# Designing a minibinder against a Ralstonia response regulator

The target is a putative two-component system response regulator from Ralstonia solanacearum.

Target sequence: MLIAVVHPNIEEAAWMMRALRTEGYSAAHYANTREFLRSIKRDSHDLVMISDTASHVSLSKLPMLIRARLQQHTPLLLVGHNHDEDAVAAGLGAGADGYIALPISSALFAARVTALLRRVYPIRAARQTFMVGPYELNQREYRIKSR

Starting binder sequence: MSAKEEIKEPIKSYLLNIKAQSEFTIGYVKDAYKKGDYEAIKKQLKRFPKTVKNKTEDLIEDIKEVLKKHQ

Structure prediction before any mutation:
């Protein structure tokens, strides 16, 4: 499984890549969205993680612009320090599959990535589906709360 | 702006990409070795040279575009 890490800040990108490595994911670094978009002709990525600082485009538009260039429906995570709930919701509405607000622990970061990937790429029954992760918990919580 | 100044940014991006990717590859191989996952090691060691090649080709293309602008 290959994860694109699109981030102009090398220290934060290295931190993200180390967290992904501990879970056994392969990762490829791109300093900006232009470099990432050039890469999609050469590599198939199973997840794209884009810093909200990787482009001058607003959080509400960035996912739609990236997804228009993808040749397949690859899951897209936004990562950043933006705690404005309206801006995050706009990013999700524009096509992002999630947003990870930094700072967080490396364990929580890796857990959120794994939960998304298990939802998008289901594990076969022999290895147990991933209904014990954050997604499983959220489904039960949401059913109780909505009724 | 001179061609010399314009190629500094692509060179900087290239060096950052190679540094990040090298550090990842070293750590991944160390972790896989501790687990005895030699297939993961083989895959990563095959991927890294291809990554360097692709990043180098991207840098060369960026430099060519800058030089073409200044002809």
């Amino acid at each position: 499984m290959l994860i694109a890490v699109v981030h102009p800040n090398i220290e934060e990108a290295a931190w993200m890549m180390r967290a992904l490595r501990t879970e056994g994911y392969s990762a490829a670094h791109y300093a900006n969205t232009r470099e990432f978009l050039r890469s999609i002709k050469r590599d198939s990525h199973d997840l794209v993680m884009i810093s909200d600082t990787a482009s001058h485009v607003s959080l509400s538009k960035l996912p739609m612009l990236i997804r228009a260039r993808l040749q397949q429906h690859t899951p897209l995570l936004l990562v950043g320090h933006n705690h404005d709930e309206d801006a995050v919701a706009a990013g999700l509405g524009a096509g992002a599959d999630g947003y990870i607000a930094l700072p967080i622990s490396s364990a929580l970061f890796a857990a959120r990535v794994t939960a998304l990937l298990r939802r998008v790429y289901p594990i076969r029954a022999a290895r147990q589906t991933f209904m014990v992760g954050p997604y499983e918990l959220n489904q039960r919580e949401y059913r109780i709360k909505s009724r | 702006m001179s061609a010399k100044e314009e190629i500094k940014e692509p060179i900087k991006s290239y060096l950052l990409n190679i540094k990040a990717q090298s550090e990842f590859t070293i750590g991944y191989v160390k972790d896989a070795y501790k687990k005895g996952d030699y297939e993961a090691i083989k895959k990563q060691l095959k991927r890294f040279p291809k990554t360097v090649k692709n990043k180098t080709e991207d840098l060369i293309e960026d430099i060519k575009e800058v030089l073409k602008k200044h002809q």

All structures here are model-generated, and every effect on binding is predicted from them rather than measured.

## Trial 1: N17S

What does N17S do in the binder's first helix?

Result: It is predicted to be helpful, and this design becomes the parent, the best so far. N17 hydrogen-bonds to the target's H29, E35 and A31 backbone, while the shorter serine keeps only the bond to H29. The contacts alone do not explain the gain.

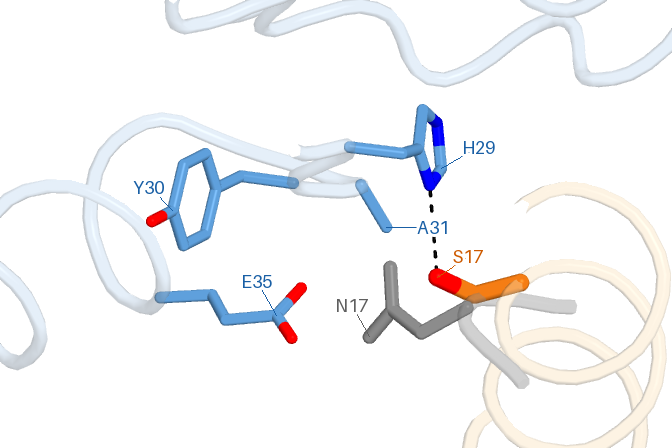
N17S beside target H29, Y30, A31 and E35, with the old side chain gray, the new one orange and target residues blue. Each close-up shows one of several predicted models, with close polar atoms joined by dashes; only those that persist from model to model count as bonds in the text.

## Trial 2: D58S

How does D58S fare in the second helix?

Result: It outperforms the parent in silico and is carried forward. D58 forms salt bridges with target R38 and R42, but also lies near the target's negatively charged E35. Neutral serine hydrogen-bonds to R38, and binder A20 gains contact with target I10. Relief from charge repulsion probably outweighs the lost bridges.

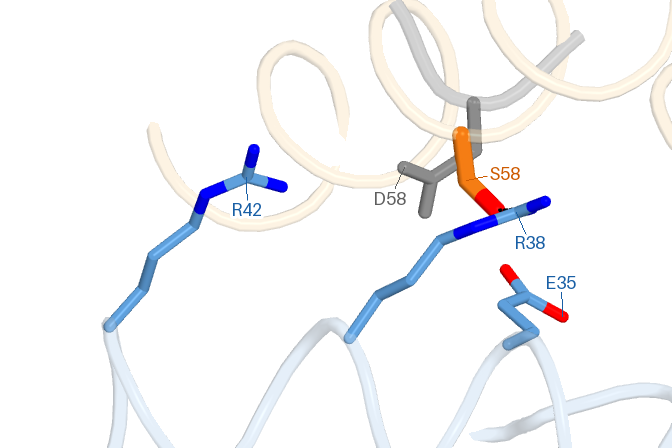
D58S with target E35, R38 and R42.

## Trial 3: F24V

What follows from a smaller hydrophobic residue in the first helix, F24V?

Result: The variant comes out far behind in the prediction and is dropped. F24 lies against target M17, R21, S26 and A27. Valine reaches only M17 and R21, and binder A20 loses touch with target I10. A short, branched side chain seems unable to cover this patch.

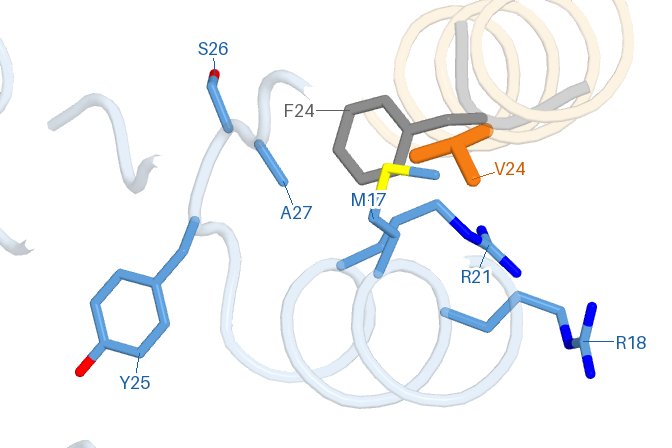
F24V with target M17, R18, R21, Y25, S26 and A27.

## Trial 4: G27R

What happens when G27R adds a long, charged side chain to the first helix?

Result: The replacement is predicted to be harmless but no help, so the parent stays. Glycine only grazes target R21, whereas arginine rests against it. Any benefit of that contact may be offset by bringing positive charges together.

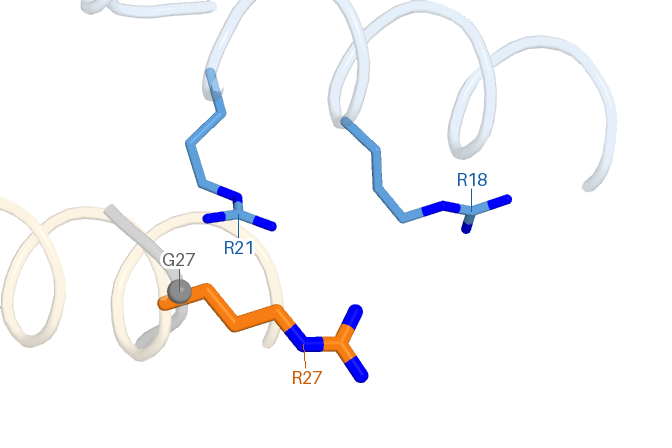
G27R with target R18 and R21.

## Trial 5: K55S

How does K55S affect the second helix's fit to the target?

Result: It underperforms badly in silico and is discarded. K55 hydrogen-bonds to the backbone of target H29 and forms a salt bridge with target E35. Serine manages only a hydrogen bond to E35.

Other contacts shift too. Binder N54 gains bonds to the target backbone at E35 and S39, but binder Q21 loses its bond to target A27, and binder S58 its backbone bond to target R38. Lysine's reach and charge both appear to matter.

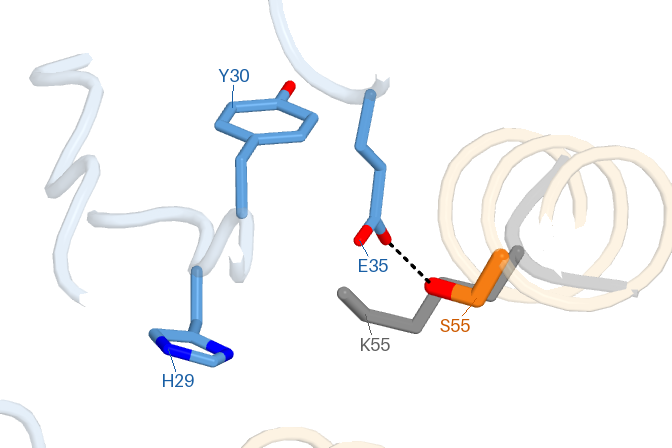
K55S with target H29, Y30 and E35.

## Trial 6: L16Q/Q21R/E57L/D62A

What comes of changing both helices with L16Q/Q21R/E57L/D62A?

Result: The set is predicted to be very harmful and is not kept. In the parent, L16 touches target I10, Q21 bonds to the target backbone at A27 and H29, E57 pairs with target R42, and D62 with target R34 and R38. The variant cannot be placed reliably on the target, so its contacts are unknown and no single replacement can be blamed.

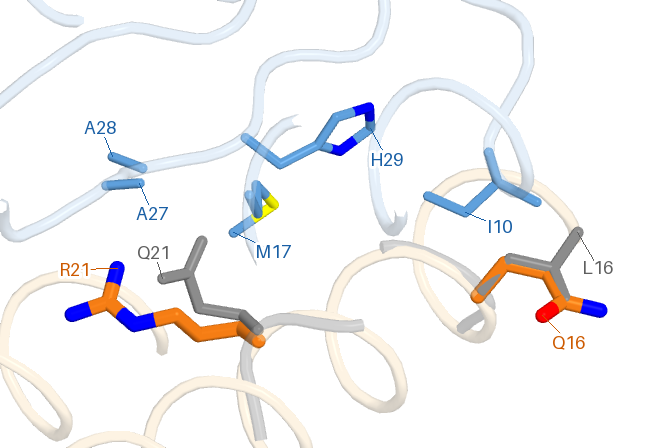
Q21R and L16Q, laid onto the parent's pose, with target I10, M17, A27, A28 and H29.

## Trial 7: G27Y

What does an aromatic ring, G27Y, do at binder position 27?

Result: The prediction puts it far behind, and glycine stays. Tyrosine presses against target R21, but binder D31 loses its salt bridge to that arginine, and binder A20 slips off target I10. The rigid ring may disturb neighbours that the flexible arginine of trial 4 could accommodate.

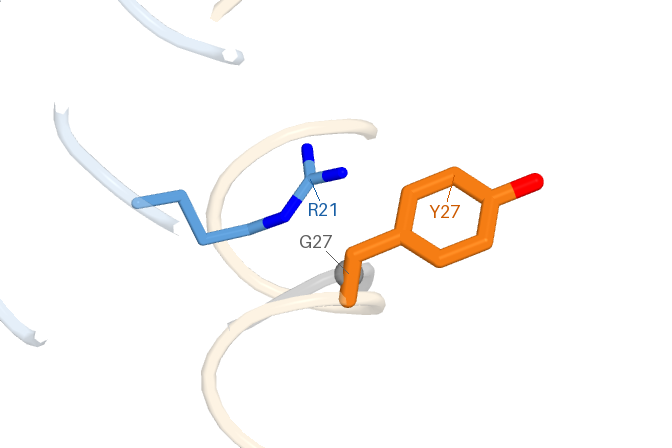
G27Y with target R21.

## Trial 8: A20L/Y28F/K35A/N54H

How does the combination A20L/Y28F/K35A/N54H compare with the parent?

Result: It comes out ahead in the prediction and becomes the new parent. Where A20 touches only target I10, leucine also reaches A13, A14, M17 and H29. N54 merely rests against target R42, while histidine hydrogen-bonds to R42 and the E35 backbone and lies against Y30, R38 and S39.

F28 keeps the tyrosine's contacts with target R21, Y25 and S26, and binder position 35 has no lasting contact either way. The fuller packing at 20 and 54 is a plausible cause, but neither replacement is tested alone.

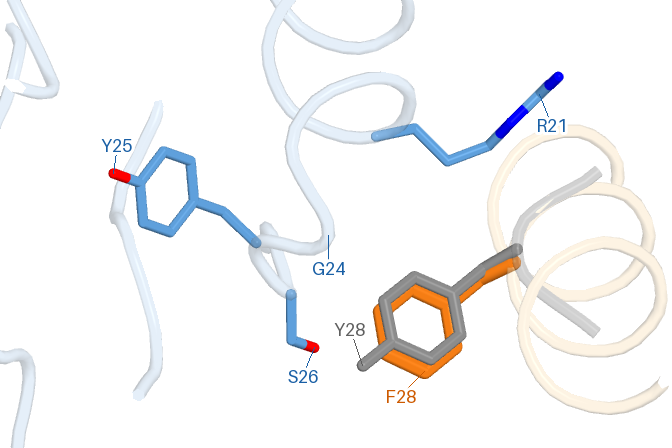
Y28F with target R21, G24, Y25 and S26.

## Trial 9: S17Y/F24E/G27Y/E61D

What is the effect of S17Y/F24E/G27Y/E61D?

Result: This variant underperforms by a wide margin in silico and is set aside. No dependable bound arrangement emerges. The set replaces the serine bonded to target H29, puts a charge where F24 covers target M17 and A27, and shortens E61, which lies against target R38. It also repeats G27Y, costly by itself earlier, but the blame cannot be divided.

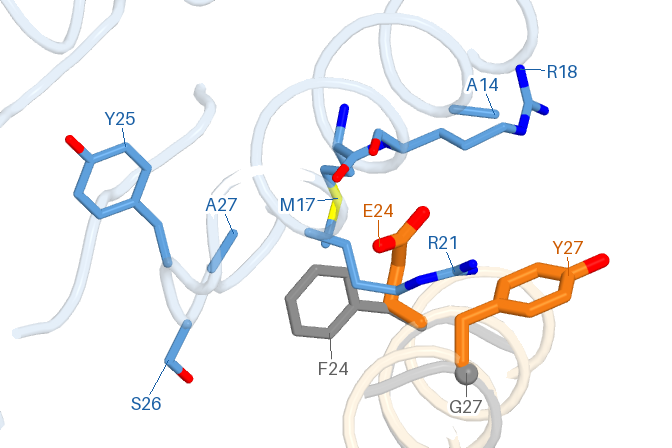
F24E and G27Y, laid onto the parent's pose, with target A14, M17, R18, R21, Y25, S26 and A27.

## Trial 10: L20M/F28Q/D31E/S58E

Where does L20M/F28Q/D31E/S58E leave the design?

Result: It finishes far behind in the prediction, so the parent stands. M20 loses leucine's contacts with target I10 and M17, Q28 loses target Y25 and S26, and E31 no longer makes D31's salt bridge to target R21. Binder Q44 and R47 also let go of the target.

E58 restores salt bridges to target R38 and R42, and binder L16 and S17 gain contacts. These apparently cannot make up for the combined losses.

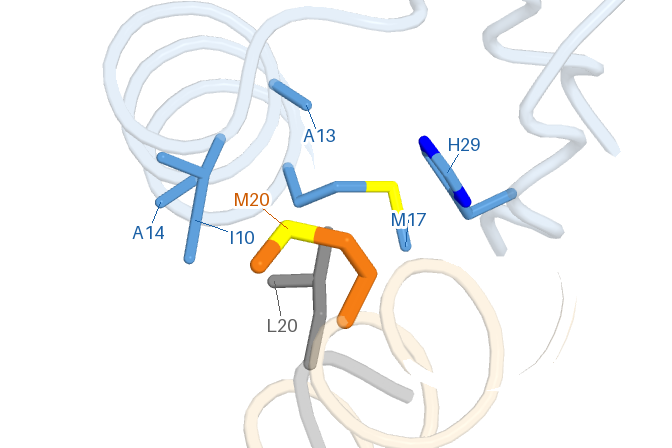
L20M with target I10, A13, A14, M17 and H29.

## Trial 11: E65N

What does removing a charge late in the second helix, E65N, do?

Result: It performs about level with the parent in silico and is not adopted. E65 forms a salt bridge with target R38, which asparagine only brushes. The bridge seems dispensable, perhaps because binder S58, E61 and D62 already engage that arginine.

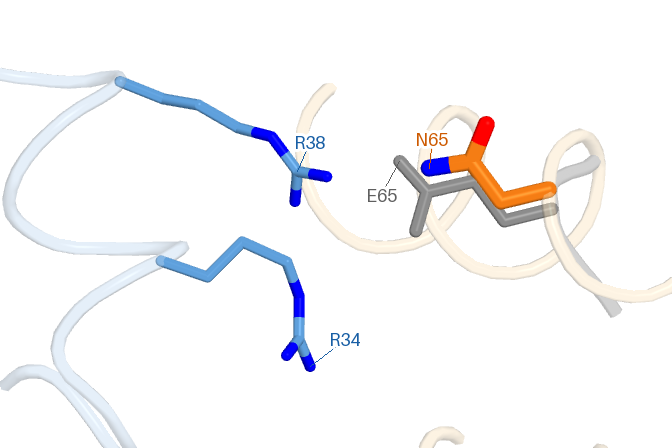
E65N with target R34 and R38.

## Trial 12: Q21E/R47D/D62E/E65A

How does the more acidic set Q21E/R47D/D62E/E65A perform?

Result: It is predicted to be harmful and is left behind. E21 keeps a bond to the backbone of target H29 and touches target A28, but loses the bond to A27. Glutamate lacks glutamine's side-chain hydrogen-bond donor, which may explain that loss.

D47 gives up arginine's contacts with target L2 and S26, and A65 leaves target R38. E62 preserves the bridges to target R34 and R38, though binder S58 loses its backbone bond to R38. The individual costs remain unresolved.

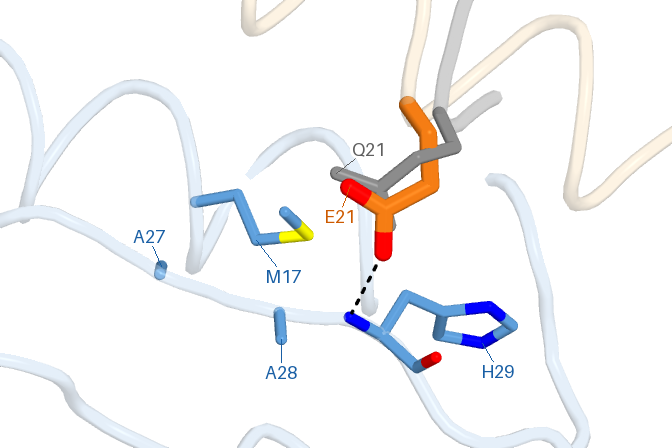
Q21E with target M17, A27, A28 and H29.

## Trial 13: F24L

What happens with leucine at binder position 24, F24L?

Result: The replacement is predicted to be severely harmful, and phenylalanine stays. Leucine keeps target M17 and R21 and picks up R18 but, like valine, misses S26 and A27. Binder L20 also loses target A13, and a new salt bridge from binder E23 to target R18 does not rescue the design. Hydrophobicity alone appears insufficient here.

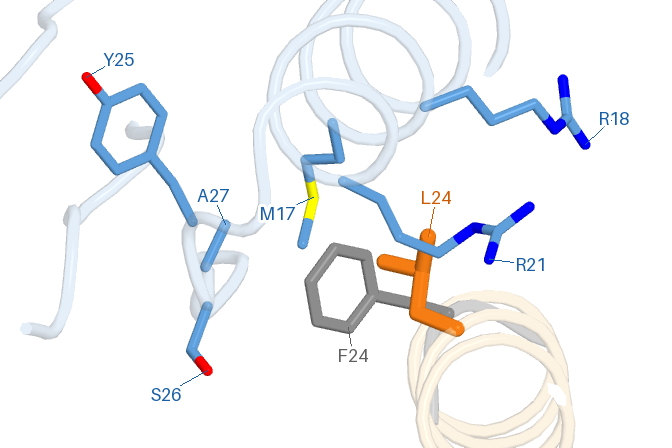
F24L with target M17, R18, R21, Y25, S26 and A27.

## Trial 14: L20M/Q21R/R47L/E65L

What does the prediction make of L20M/Q21R/R47L/E65L?

Result: The variant falls far behind and is dropped. Its position on the target is too uncertain for contacts to be read. The set alters L20's hydrophobic packing, Q21's bonds to the target backbone, R47's bond to target S26 and E65's bridge to target R38. Both variants containing Q21R lack a reliable placement, which casts suspicion on that replacement without isolating it.

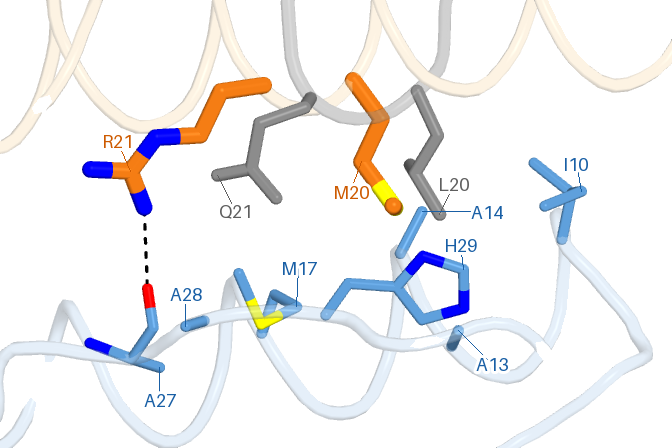
L20M and Q21R with target I10, A13, A14, M17, A27, A28 and H29.

## Trial 15: L20W

How does a larger side chain, L20W, suit binder position 20?

Result: Tryptophan heavily underperforms leucine in silico and is not retained. It still touches target I10, A14, M17 and H29 but loses A13, and binder K53 ends up near the like-charged target R42. The contacts change modestly for so large a drop, though the bulky ring may shift how the binder sits.

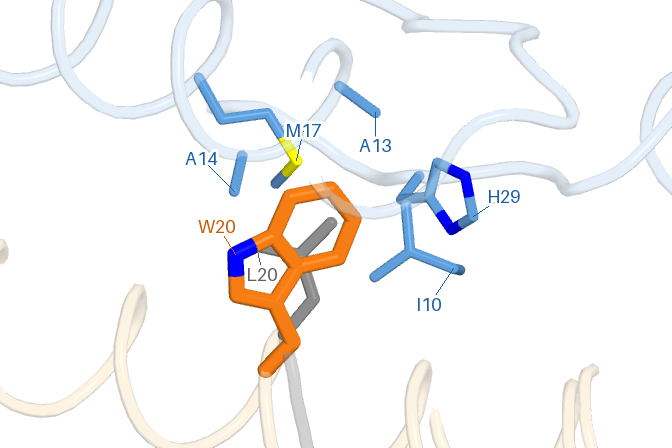
L20W with target I10, A13, A14, M17 and H29.

## Trial 16: F24Y

What does adding a hydroxyl with F24Y change?

Result: It is predicted to be harmless, with no clear gain, so F24 remains. Tyrosine preserves the packing against target M17, R21, S26 and A27 and adds hydrogen bonds to the backbone of Y25 and A27. Binder F28 meanwhile loses target Y25 and S26, possibly cancelling the benefit. Set beside valine and leucine, this suggests that an aromatic ring's shape and reach are what count.

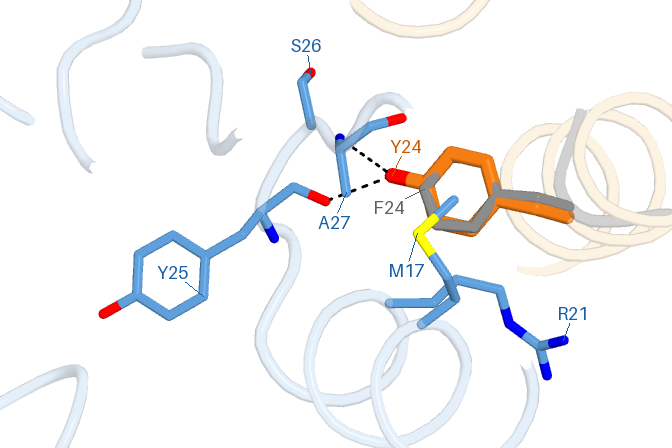
F24Y with target M17, R21, Y25, S26 and A27.

## Trial 17: E65Q

How does the size-preserving replacement E65Q fare?

Result: The prediction places it roughly even with the parent, which is kept. Glutamine gives up the salt bridge to target R38 and only skims R34 and R38. As with asparagine, the charge at this position appears to contribute little.

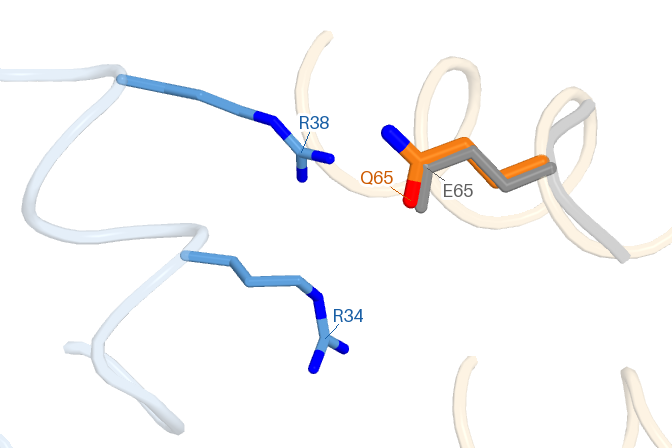
E65Q with target R34 and R38.

## Trial 18: F28L

What follows from exchanging a ring for a branched chain with F28L?

Result: It comes out neither ahead nor behind in the prediction, and the parent is unchanged. Leucine keeps contact with target R21 and trades Y25 and S26 for target G24. Binder position 28 seems less dependent on a ring than position 24.

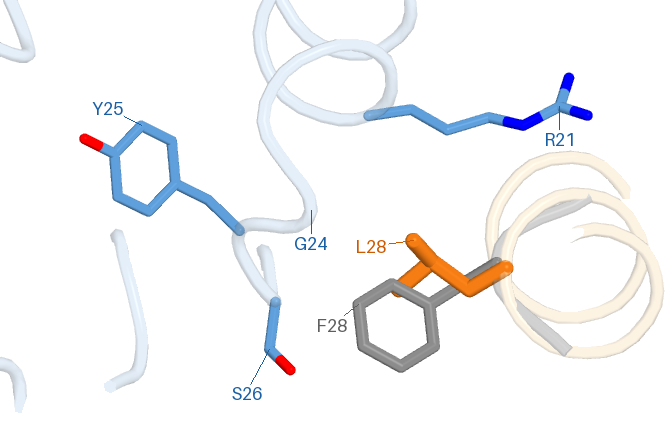
F28L with target R21, G24, Y25 and S26.

## The overall best design

The design from trial 8 is the best, carrying N17S/A20L/Y28F/K35A/N54H/D58S. It comes out far ahead of the start in the prediction, and its interface is modelled with confidence.

Final binder sequence: MSAKEEIKEPIKSYLLSIKLQSEFTIGFVKDAYKAGDYEAIKKQLKRFPKTVKHKTESLIEDIKEVLKKHQ

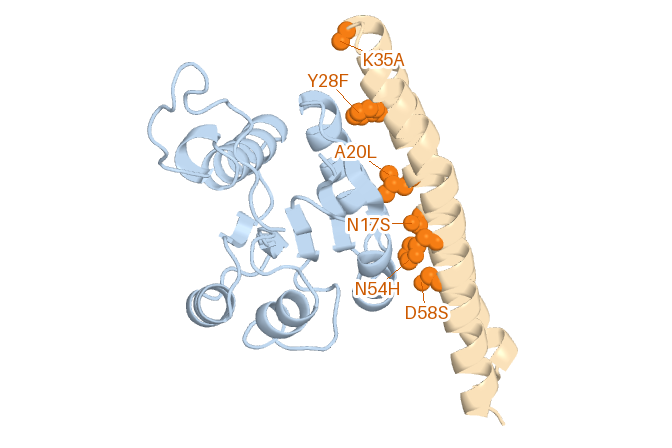
The whole final complex, with the target pale blue, the binder pale orange and side chains that differ from the start as orange spheres.

## What this target wants from a binder

On the binder's first helix, the predictions favor phenylalanine or tyrosine at 24, spanning target M17, R21, S26 and A27. They favor leucine at 20, against the patch around target I10, A13 and A14, and serine over asparagine at 17. Position 28 accepts phenylalanine or leucine. Q21, bonded to the target backbone, and D31, paired with target R21, look worth keeping, although neither is changed alone.

On the second helix, the predictions favor lysine at 55, reaching target E35 and the H29 backbone, and neutral serine over aspartate at 58. Histidine at 54 fits among target Y30, R38, S39 and R42, though its evidence comes from a combined change. Binder E57 and D62 supply acidic partners for the target's arginines, while the charge at 65 appears optional.

The predictions argue against valine or leucine at 24, tryptophan at 20, tyrosine at 27 and serine at 55. Overall, they favor side chains that fit their patch and suit all the nearby charges, since an added contact or salt bridge does not by itself improve predicted binding.